Designing a minibinder for bacterial cytidine deaminase

The target is a bacterial cytidine deaminase: MNPEYQPLVDAARAALPLAQARYSGFRVAAALLCGDGTIVTGINVECSSYGGTICAERSALVGALSQGKSGFRAIAIATETEGPTMPCGICRQLLHDYAPGATVIAAGSNATAITTLRELLPHAFTL

The starting minibinder is: GFPPFYSEEQMYYFMKDFKKMLERMLERIESLSKKERKEIEEKIKIVEEMIKTKEYDIELIRELLLFADSIVRKNEVPNKQVMYYLSAFQ

The two are predicted to dock like this:
Amino acid sequence: MNPEYQPLVDAARAALPLAQARYSGFRVAAALLCGDGTIVTGINVECSSYGGTICAERSALVGALSQGKSGFRAIAIATETEGPTMPCGICRQLLHDYAPGATVIAAGSNATAITTLRELLPHAFTL
Amino acid sequence: GFPPFYSEEQMYYFMKDFKKMLERMLERIESLSKKERKEIEEKIKIVEEMIKTKEYDIELIRELLLFADSIVRKNEVPNKQVMYYLSAFQ
Repeated sequence: MNPEYQPLVDAARAALPLAQARYSGFRVAAALLCGDGTIVTGINVECSSYGGTICAERSALVGALSQGKSGFRAIAIATETEGPTMPCGICRQLLHDYAPGATVIAAGSNATAITTLRELLPHAFTL
Repeated sequence: GFPPFYSEEQMYYFMKDFKKMLERMLERIESLSKKERKEIEEKIKIVEEMIKTKEYDIELIRELLLFADSIVRKNEVPNKQVMYYLSAFQ
């Protein structure tokens, strides 16, 4: 992994215990690297209604936008699983809308995958 | 595309996590029918075989994830792990 992203992965991992996964036990945290160098974290928040669950990457993006951040360069997704977890499909489109060139780092405990949003969303919706 | 972004090592760990997800569904979803429990147990064996052989059938993995998604939705479990995983194999 490129060492410049290690602080981002570390921030996402540090946020994992805050995740609200009371129904599934599947904790996800995200860390979004802003253009000014700021790191904004997010956590998944499960809702008793299936459709109301908020993914970690959406939480991070919404939080960063609410703080007036922009120029997003990278997002790390951390999970307690051994392997990587990529952003969910809906959140890929949302991330593309605000951070189209961003690097995506999916960090499990034993394996990390690195790609770009462009590669994750080859059939982007036209807005 | 998906899942070509995963190396063989990353696929191995993903499959181990997928097996654990299916096992957790058996443990946590109290509303599962007897039929559903047996189906999940059969799918776990299929996943175990792929892990053992390290031969990952992408179309079969997608089918297994769609099956898991149907179980989660039918039993109204607020769990998006399946959604996250399924998105990687579209």

Every structure and change in binding described here is computed, not measured.

1. The mutation p.Glu76Gln removes a charge from a binder loop that has no steady contact with the target. Is the variant predicted to bind more strongly? No, it appears comparable, and the starting design remains the incumbent. Gln76 makes no lasting contact either, so charge here probably matters little.

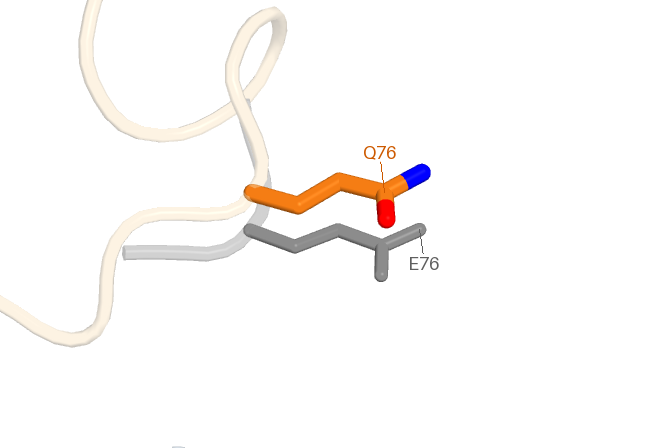
The p.Glu76Gln site, with the old side chain gray and the new one orange; target residues, blue in other close-ups, are too distant to draw. In every panel, a dashed line is a polar contact in that particular model; the description keeps to bonds found in a majority of the models.

2. In p.Tyr13Asn/p.Arg73Leu, the helix 1 tyrosine being replaced rests against target Glu82, Asn110 and Ala111, and the helix 3 arginine against target Tyr50. Keep, cut, or indifferent? Cut; predicted binding worsens sharply. The variant cannot be placed reliably on the target. Losing a broad aromatic surface may be responsible, but so may losing the arginine.

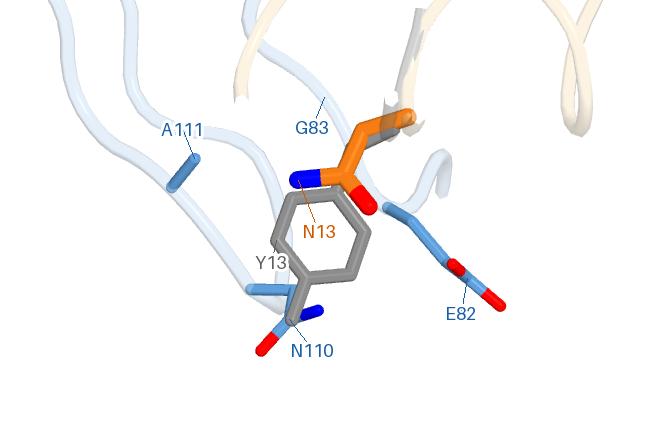
The mutation p.Tyr13Asn beside target Glu82, Gly83, Asn110 and Ala111.

3. The pair p.Phe5Gly/p.Met50Leu replaces a loop phenylalanine lying on target Glu119 and a helix 2 methionine away from the interface. Would ordering it give a better binder? Yes, by prediction, and it becomes the incumbent. Gly5 only grazes target Ala113, Ile114 and Thr115, Leu50 has no steady contact, and binder Pro4 now meets target Glu119. A more flexible loop may settle better, though neither mutation is tested alone.

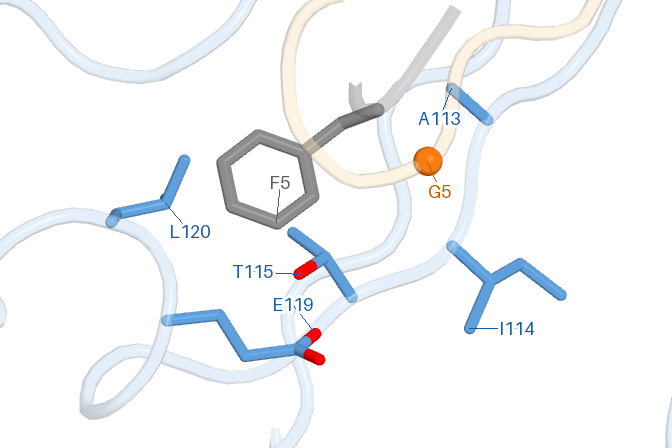
The mutation p.Phe5Gly near target Ala113, Ile114, Thr115, Glu119 and Leu120.

4. With p.Gln10Ile, helix 1 gives up a glutamine that touches target Pro84 and Ala113 and hydrogen-bonds to the target's Thr112 backbone. Is affinity likely to rise or fall? Probably neither in the model, so the incumbent stays. Isoleucine keeps both packing contacts, and its nonpolar surface may offset the missing hydrogen bond.

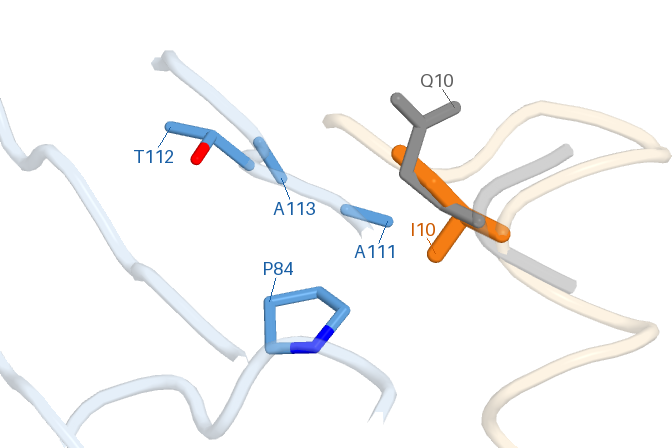
The mutation p.Gln10Ile among target Pro84, Ala111, Thr112 and Ala113.

5. Next, p.Pro4Arg/p.Tyr13Phe alters the loop proline on target Glu119 and Leu120, and the tyrosine on target Glu82, Asn110 and Ala111. Is stronger binding predicted? No, it appears weaker, and the pair is dropped. Arg4 touches only Glu119, while Phe13 keeps the tyrosine's partners. Either the bulky new charge or the missing hydroxyl could be costly; the contacts do not settle which.

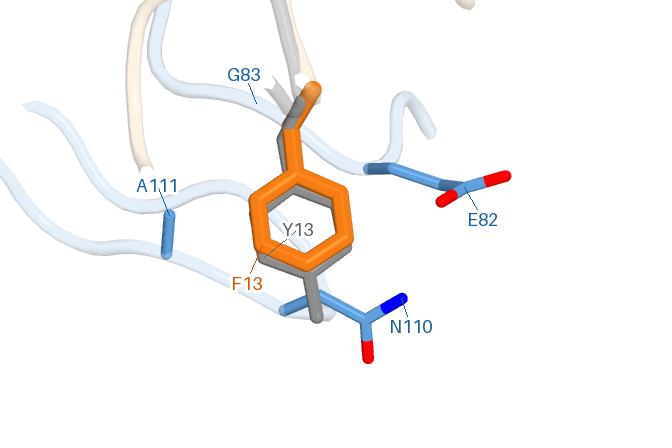
The mutation p.Tyr13Phe with target Glu82, Gly83, Asn110 and Ala111.

6. In p.Arg28Phe/p.Tyr84Trp, the outgoing helix 1 arginine hydrogen-bonds to the target's Ser24 backbone. The helix 4 tyrosine nestles among target Phe26, Val28, Glu57, Thr85, Pro87 and Cys88, hydrogen-bonding to Glu57. What is the call? Cut; computed binding is far worse. Phe28 lies along target Tyr23, Ser24 and Gly25, but Trp84 reaches only target Thr85 and Met86. Tryptophan may be too wide for the pocket, although the loss of Arg28 could contribute.

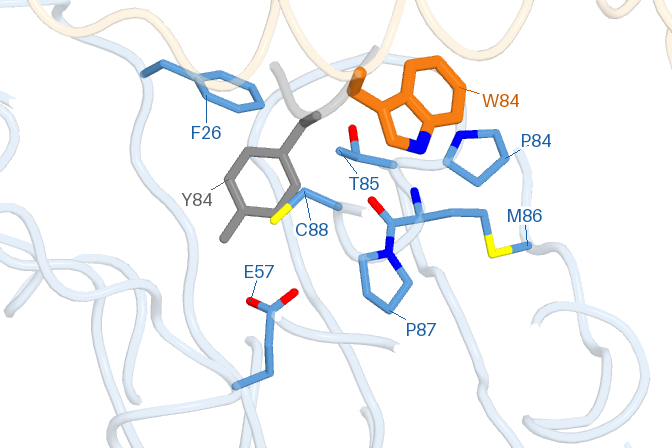
The mutation p.Tyr84Trp with target Phe26, Glu57 and Pro84 through Cys88.

7. The pair p.Tyr84Leu/p.Ser87Thr changes that pocket tyrosine and a helix 4 serine that touches target Cys88 and hydrogen-bonds to target Gly89 and Arg92. Would this order bring a better binder? No, an equivalent one is predicted, and the incumbent stands. Leu84 retains target Phe26, Thr85 and Cys88, and Thr87 retains Cys88. Both lose their hydrogen bonds, so the contacts do not explain the even result.

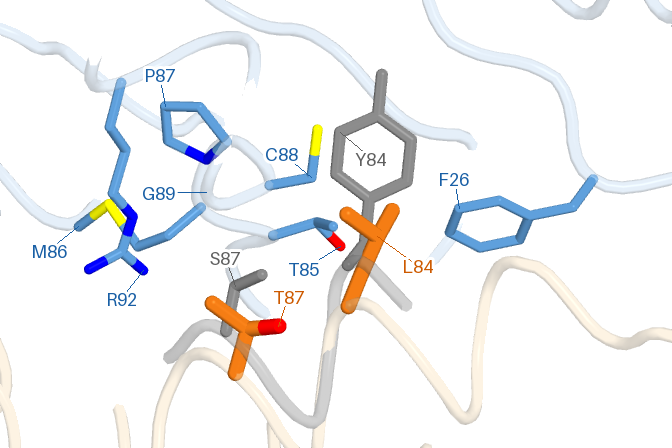
The mutations p.Tyr84Leu/p.Ser87Thr near target Phe26, Thr85 through Gly89, and Arg92.

8. The mutation p.Lys80Ser shortens a helix 4 residue that leans on target Thr53. Should we expect it to gain or lose affinity? A gain is predicted, making this the new incumbent. Ser80 hydrogen-bonds to target Asn44 and Glu46, and its backbone also bonds to Glu46. A short hydroxyl side chain seems to suit this polar spot better than a long, flexible lysine.

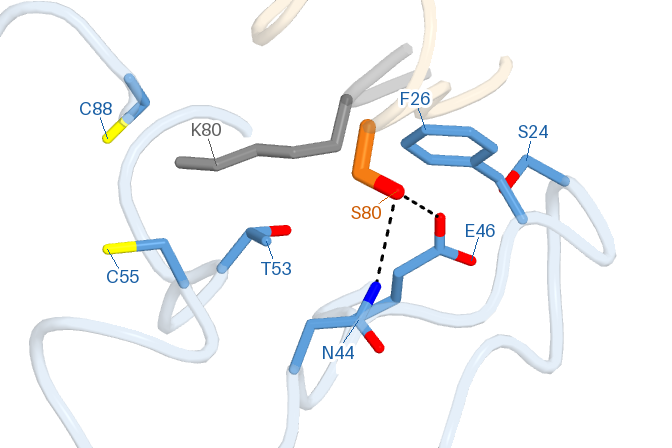
The mutation p.Lys80Ser with target residues including Asn44, Glu46 and Thr53.

9. The mutation p.Ile58Val trims a helix 3 residue with no lasting target contact. Is the variant predicted to bind more tightly? No, it looks comparable and is not kept. Valine also stays off the interface, which probably explains why little changes.

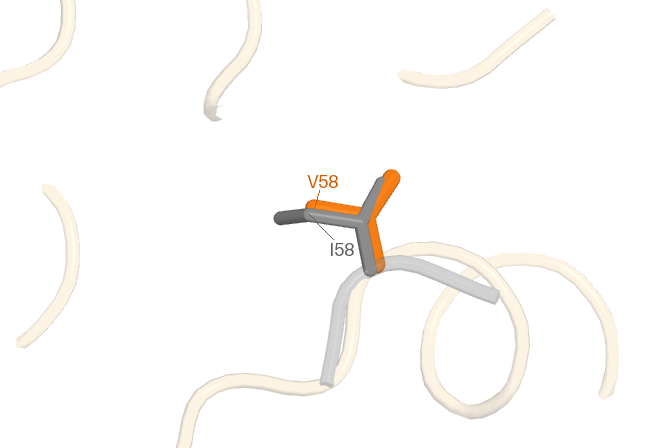
The p.Ile58Val site, with no target residue near enough to draw.

10. With p.Val77Met, a loop residue that does not steadily touch the target grows longer. Keep, cut, or indifferent? Indifferent; modelled binding is flat, and valine stays. Met77 reaches target Tyr23, while binder Val72 meets target Tyr50 and binder Met83 meets target Thr53. Extra contacts need not bring a predicted gain.

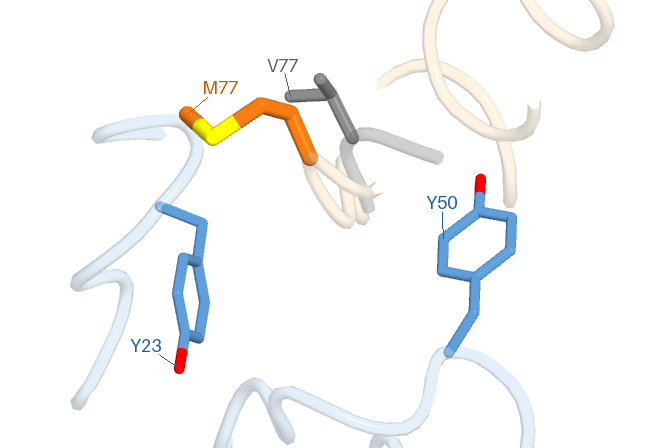
The mutation p.Val77Met near target Tyr23 and Tyr50.

11. The pair p.Pro4Gly/p.Tyr85Lys replaces the proline on target Glu119 and Leu120 and a helix 4 tyrosine that brushes target Phe26, Thr81 and Thr85. Would ordering it improve on the incumbent? No, the prediction is an equivalent binder, so it is set aside. The Gly4 backbone hydrogen-bonds to target Arg92, and Lys85 has no steady partner. Binder Tyr6 gains a hydrogen bond and Gln10 loses one, so the rearrangements may roughly cancel.

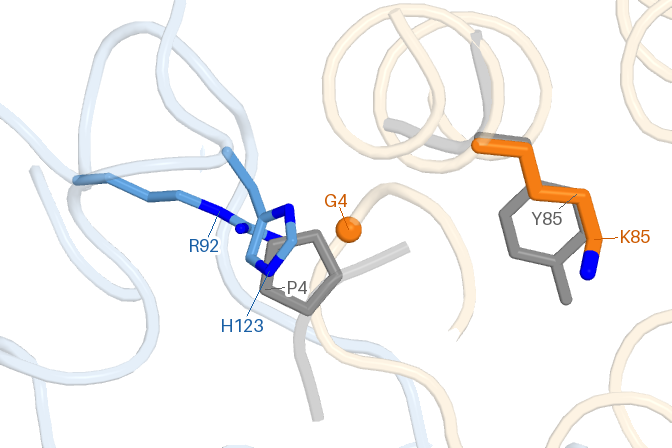
The mutations p.Pro4Gly/p.Tyr85Lys with target Arg92 and His123, the old binder overlaid on the new pose.

12. In p.Gln10Ile/p.Ala88Ser, the outgoing glutamine touches target Pro84 and bonds to the target's Thr112 backbone, while the helix 4 alanine just grazes target Arg92. Is affinity likely to rise or fall? It is predicted to rise, and the pair becomes the incumbent. Ile10 keeps Pro84, and the Ser88 hydroxyl hydrogen-bonds to Arg92. Since p.Gln10Ile alone was neutral in round 4, serine is the likelier contributor, although that test used an earlier incumbent.

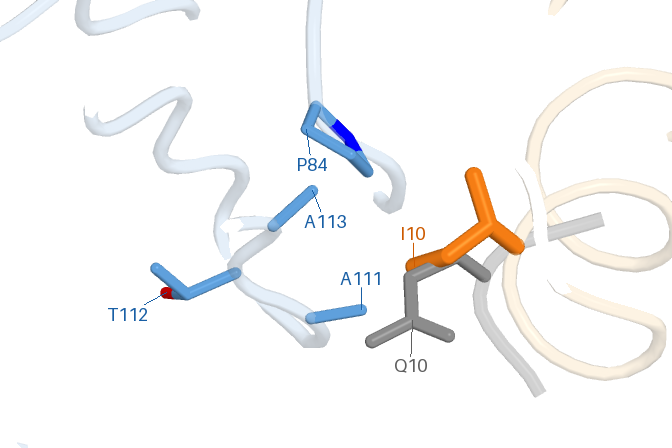
The mutation p.Gln10Ile beside target Pro84, Ala111, Thr112 and Ala113.

13. The pair p.Tyr84Met/p.Tyr85Ile removes the pocket tyrosine, now hydrogen-bonded to target Glu57 and the Ala56 backbone, and its neighbor, which skims target Thr81 and Thr85. Is stronger binding predicted? No, it appears weaker, and both tyrosines stay. Met84 touches target Val28, Thr85, Pro87 and Cys88 but loses Phe26 and the hydrogen bonds; Ile85 has no steady contact. Leucine also lacked hydrogen bonds yet kept Phe26, so that packing may matter, though the accompanying mutations cloud the comparison.

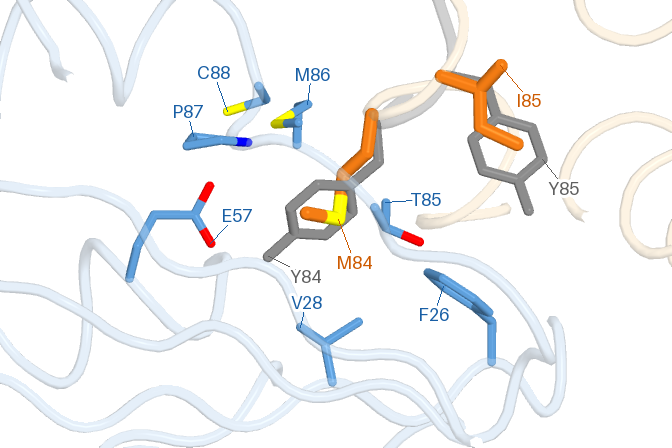
The mutations p.Tyr84Met/p.Tyr85Ile with target Phe26, Val28, Glu57 and Thr85 through Cys88.

14. In p.Ile10Leu/p.Asp17Glu, the original isoleucine rests on target Pro84. The helix 1 aspartate touches target Thr81 and Glu82 and hydrogen-bonds to the backbone of target Glu82 and Gly83, despite sharing Glu82's charge. Keep or cut, or no preference? Cut; predicted binding worsens. Leu10 keeps Pro84, but Glu17 loses the Gly83 bond, and binder Lys20 loses its salt bridge to Glu82. The longer acid probably fits this loop less well, though leucine may share the cost.

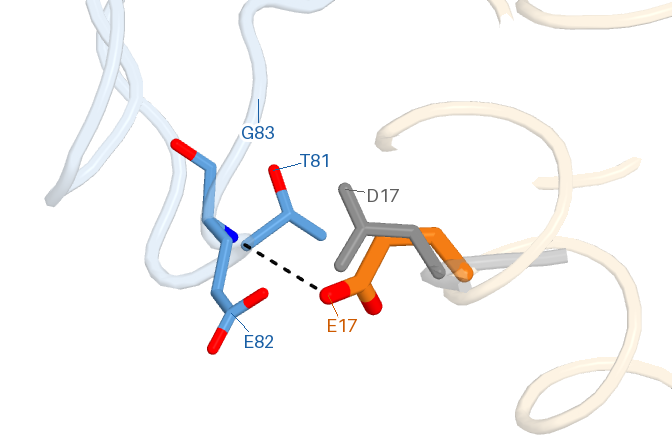
The mutation p.Asp17Glu against target Thr81, Glu82 and Gly83.

15. The mutation p.Pro4Ser replaces the loop proline, which now touches only target Leu120. Would it make a better binder to order? No, an equivalent one by prediction, so proline remains. Ser4 trades that packing for a hydrogen bond to the target's Glu119 backbone, apparently an even exchange.

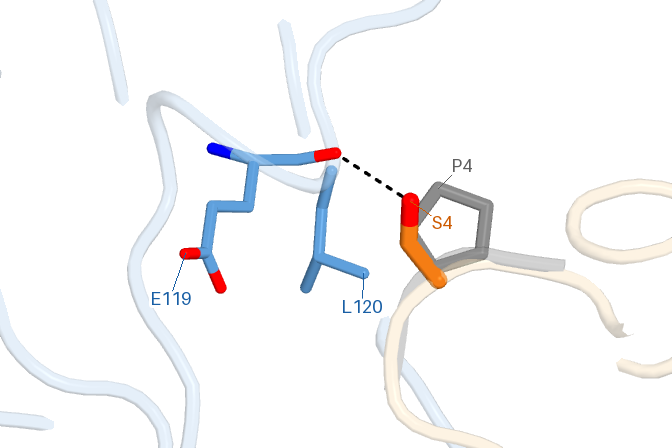
The mutation p.Pro4Ser near target Glu119 and Leu120.

16. With p.Ser80Pro, the binder gives up the serine bonded to target Asn44 and Glu46. Is a gain or a loss of affinity likely? A loss is predicted, and serine stays. Pro80 sits against target Glu46 and Thr53 without hydrogen bonds. Proline has neither a hydroxyl nor a backbone NH to donate, which probably accounts for the decline.

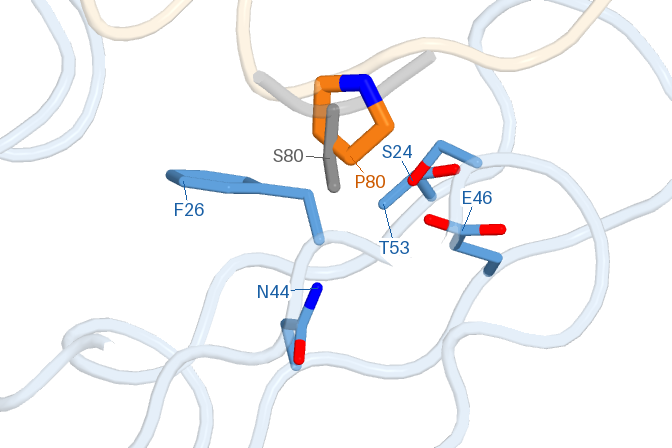
The mutation p.Ser80Pro with target Ser24, Phe26, Asn44, Glu46 and Thr53.

17. The mutation p.Asp17Arg reverses the charge of the aspartate that grips the backbone of target Glu82 and Gly83, close to Glu82's acidic side chain. Is the variant predicted to bind more strongly? No, it appears much weaker and is dropped. Arg17 touches target Thr81 and bonds to the backbone of target Glu82 and Pro84. As with glutamate, the Gly83 bond and binder Lys20's salt bridge disappear, suggesting that a close fit outweighs charge complementarity here.

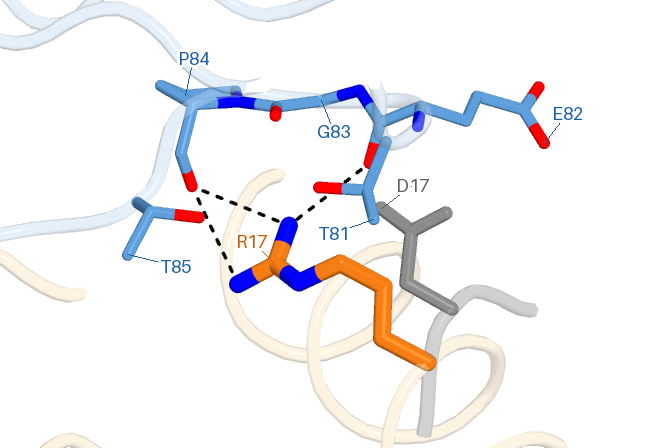
The mutation p.Asp17Arg beside target Thr81 through Thr85.

The best design is the incumbent from round 12. It carries p.Phe5Gly/p.Gln10Ile/p.Met50Leu/p.Lys80Ser/p.Ala88Ser and is predicted to bind far better than the start, with a confidently modelled interface.

Its sequence is: GFPPGYSEEIMYYFMKDFKKMLERMLERIESLSKKERKEIEEKIKIVEELIKTKEYDIELIRELLLFADSIVRKNEVPNSQVMYYLSSFQ

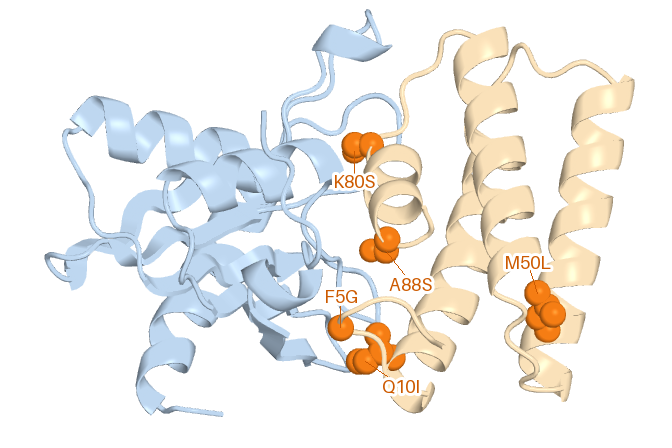
The final complex, with the target pale blue, the binder pale orange and side chains that differ from the start shown as orange spheres.

The predictions favor a binder that holds this target mainly through helices 1 and 4. On helix 4, they favor serine at 80 for target Asn44 and Glu46, and probably serine at 88 for target Arg92. Tyrosine at 84 fills the pocket between target Phe26, Glu57 and Cys88, although leucine is tolerated there alongside Thr87. On helix 1, they favor a short aspartate at 17 against the target's Glu82 and Gly83 backbone, with Lys16 and Lys20 pairing with Glu82. Tyrosine at 13 and isoleucine at 10 supply packing nearby. In the binder's opening loop, small residues appear acceptable at 4 and 5.

The predictions argue most directly against arginine at binder position 17 and proline at 80. Glutamate at 17, tryptophan or methionine at 84, and replacements for Tyr13 also look unfavorable, but each was tested only with a second mutation. Conservative changes away from the interface, at 58 and 76, bring no predicted benefit.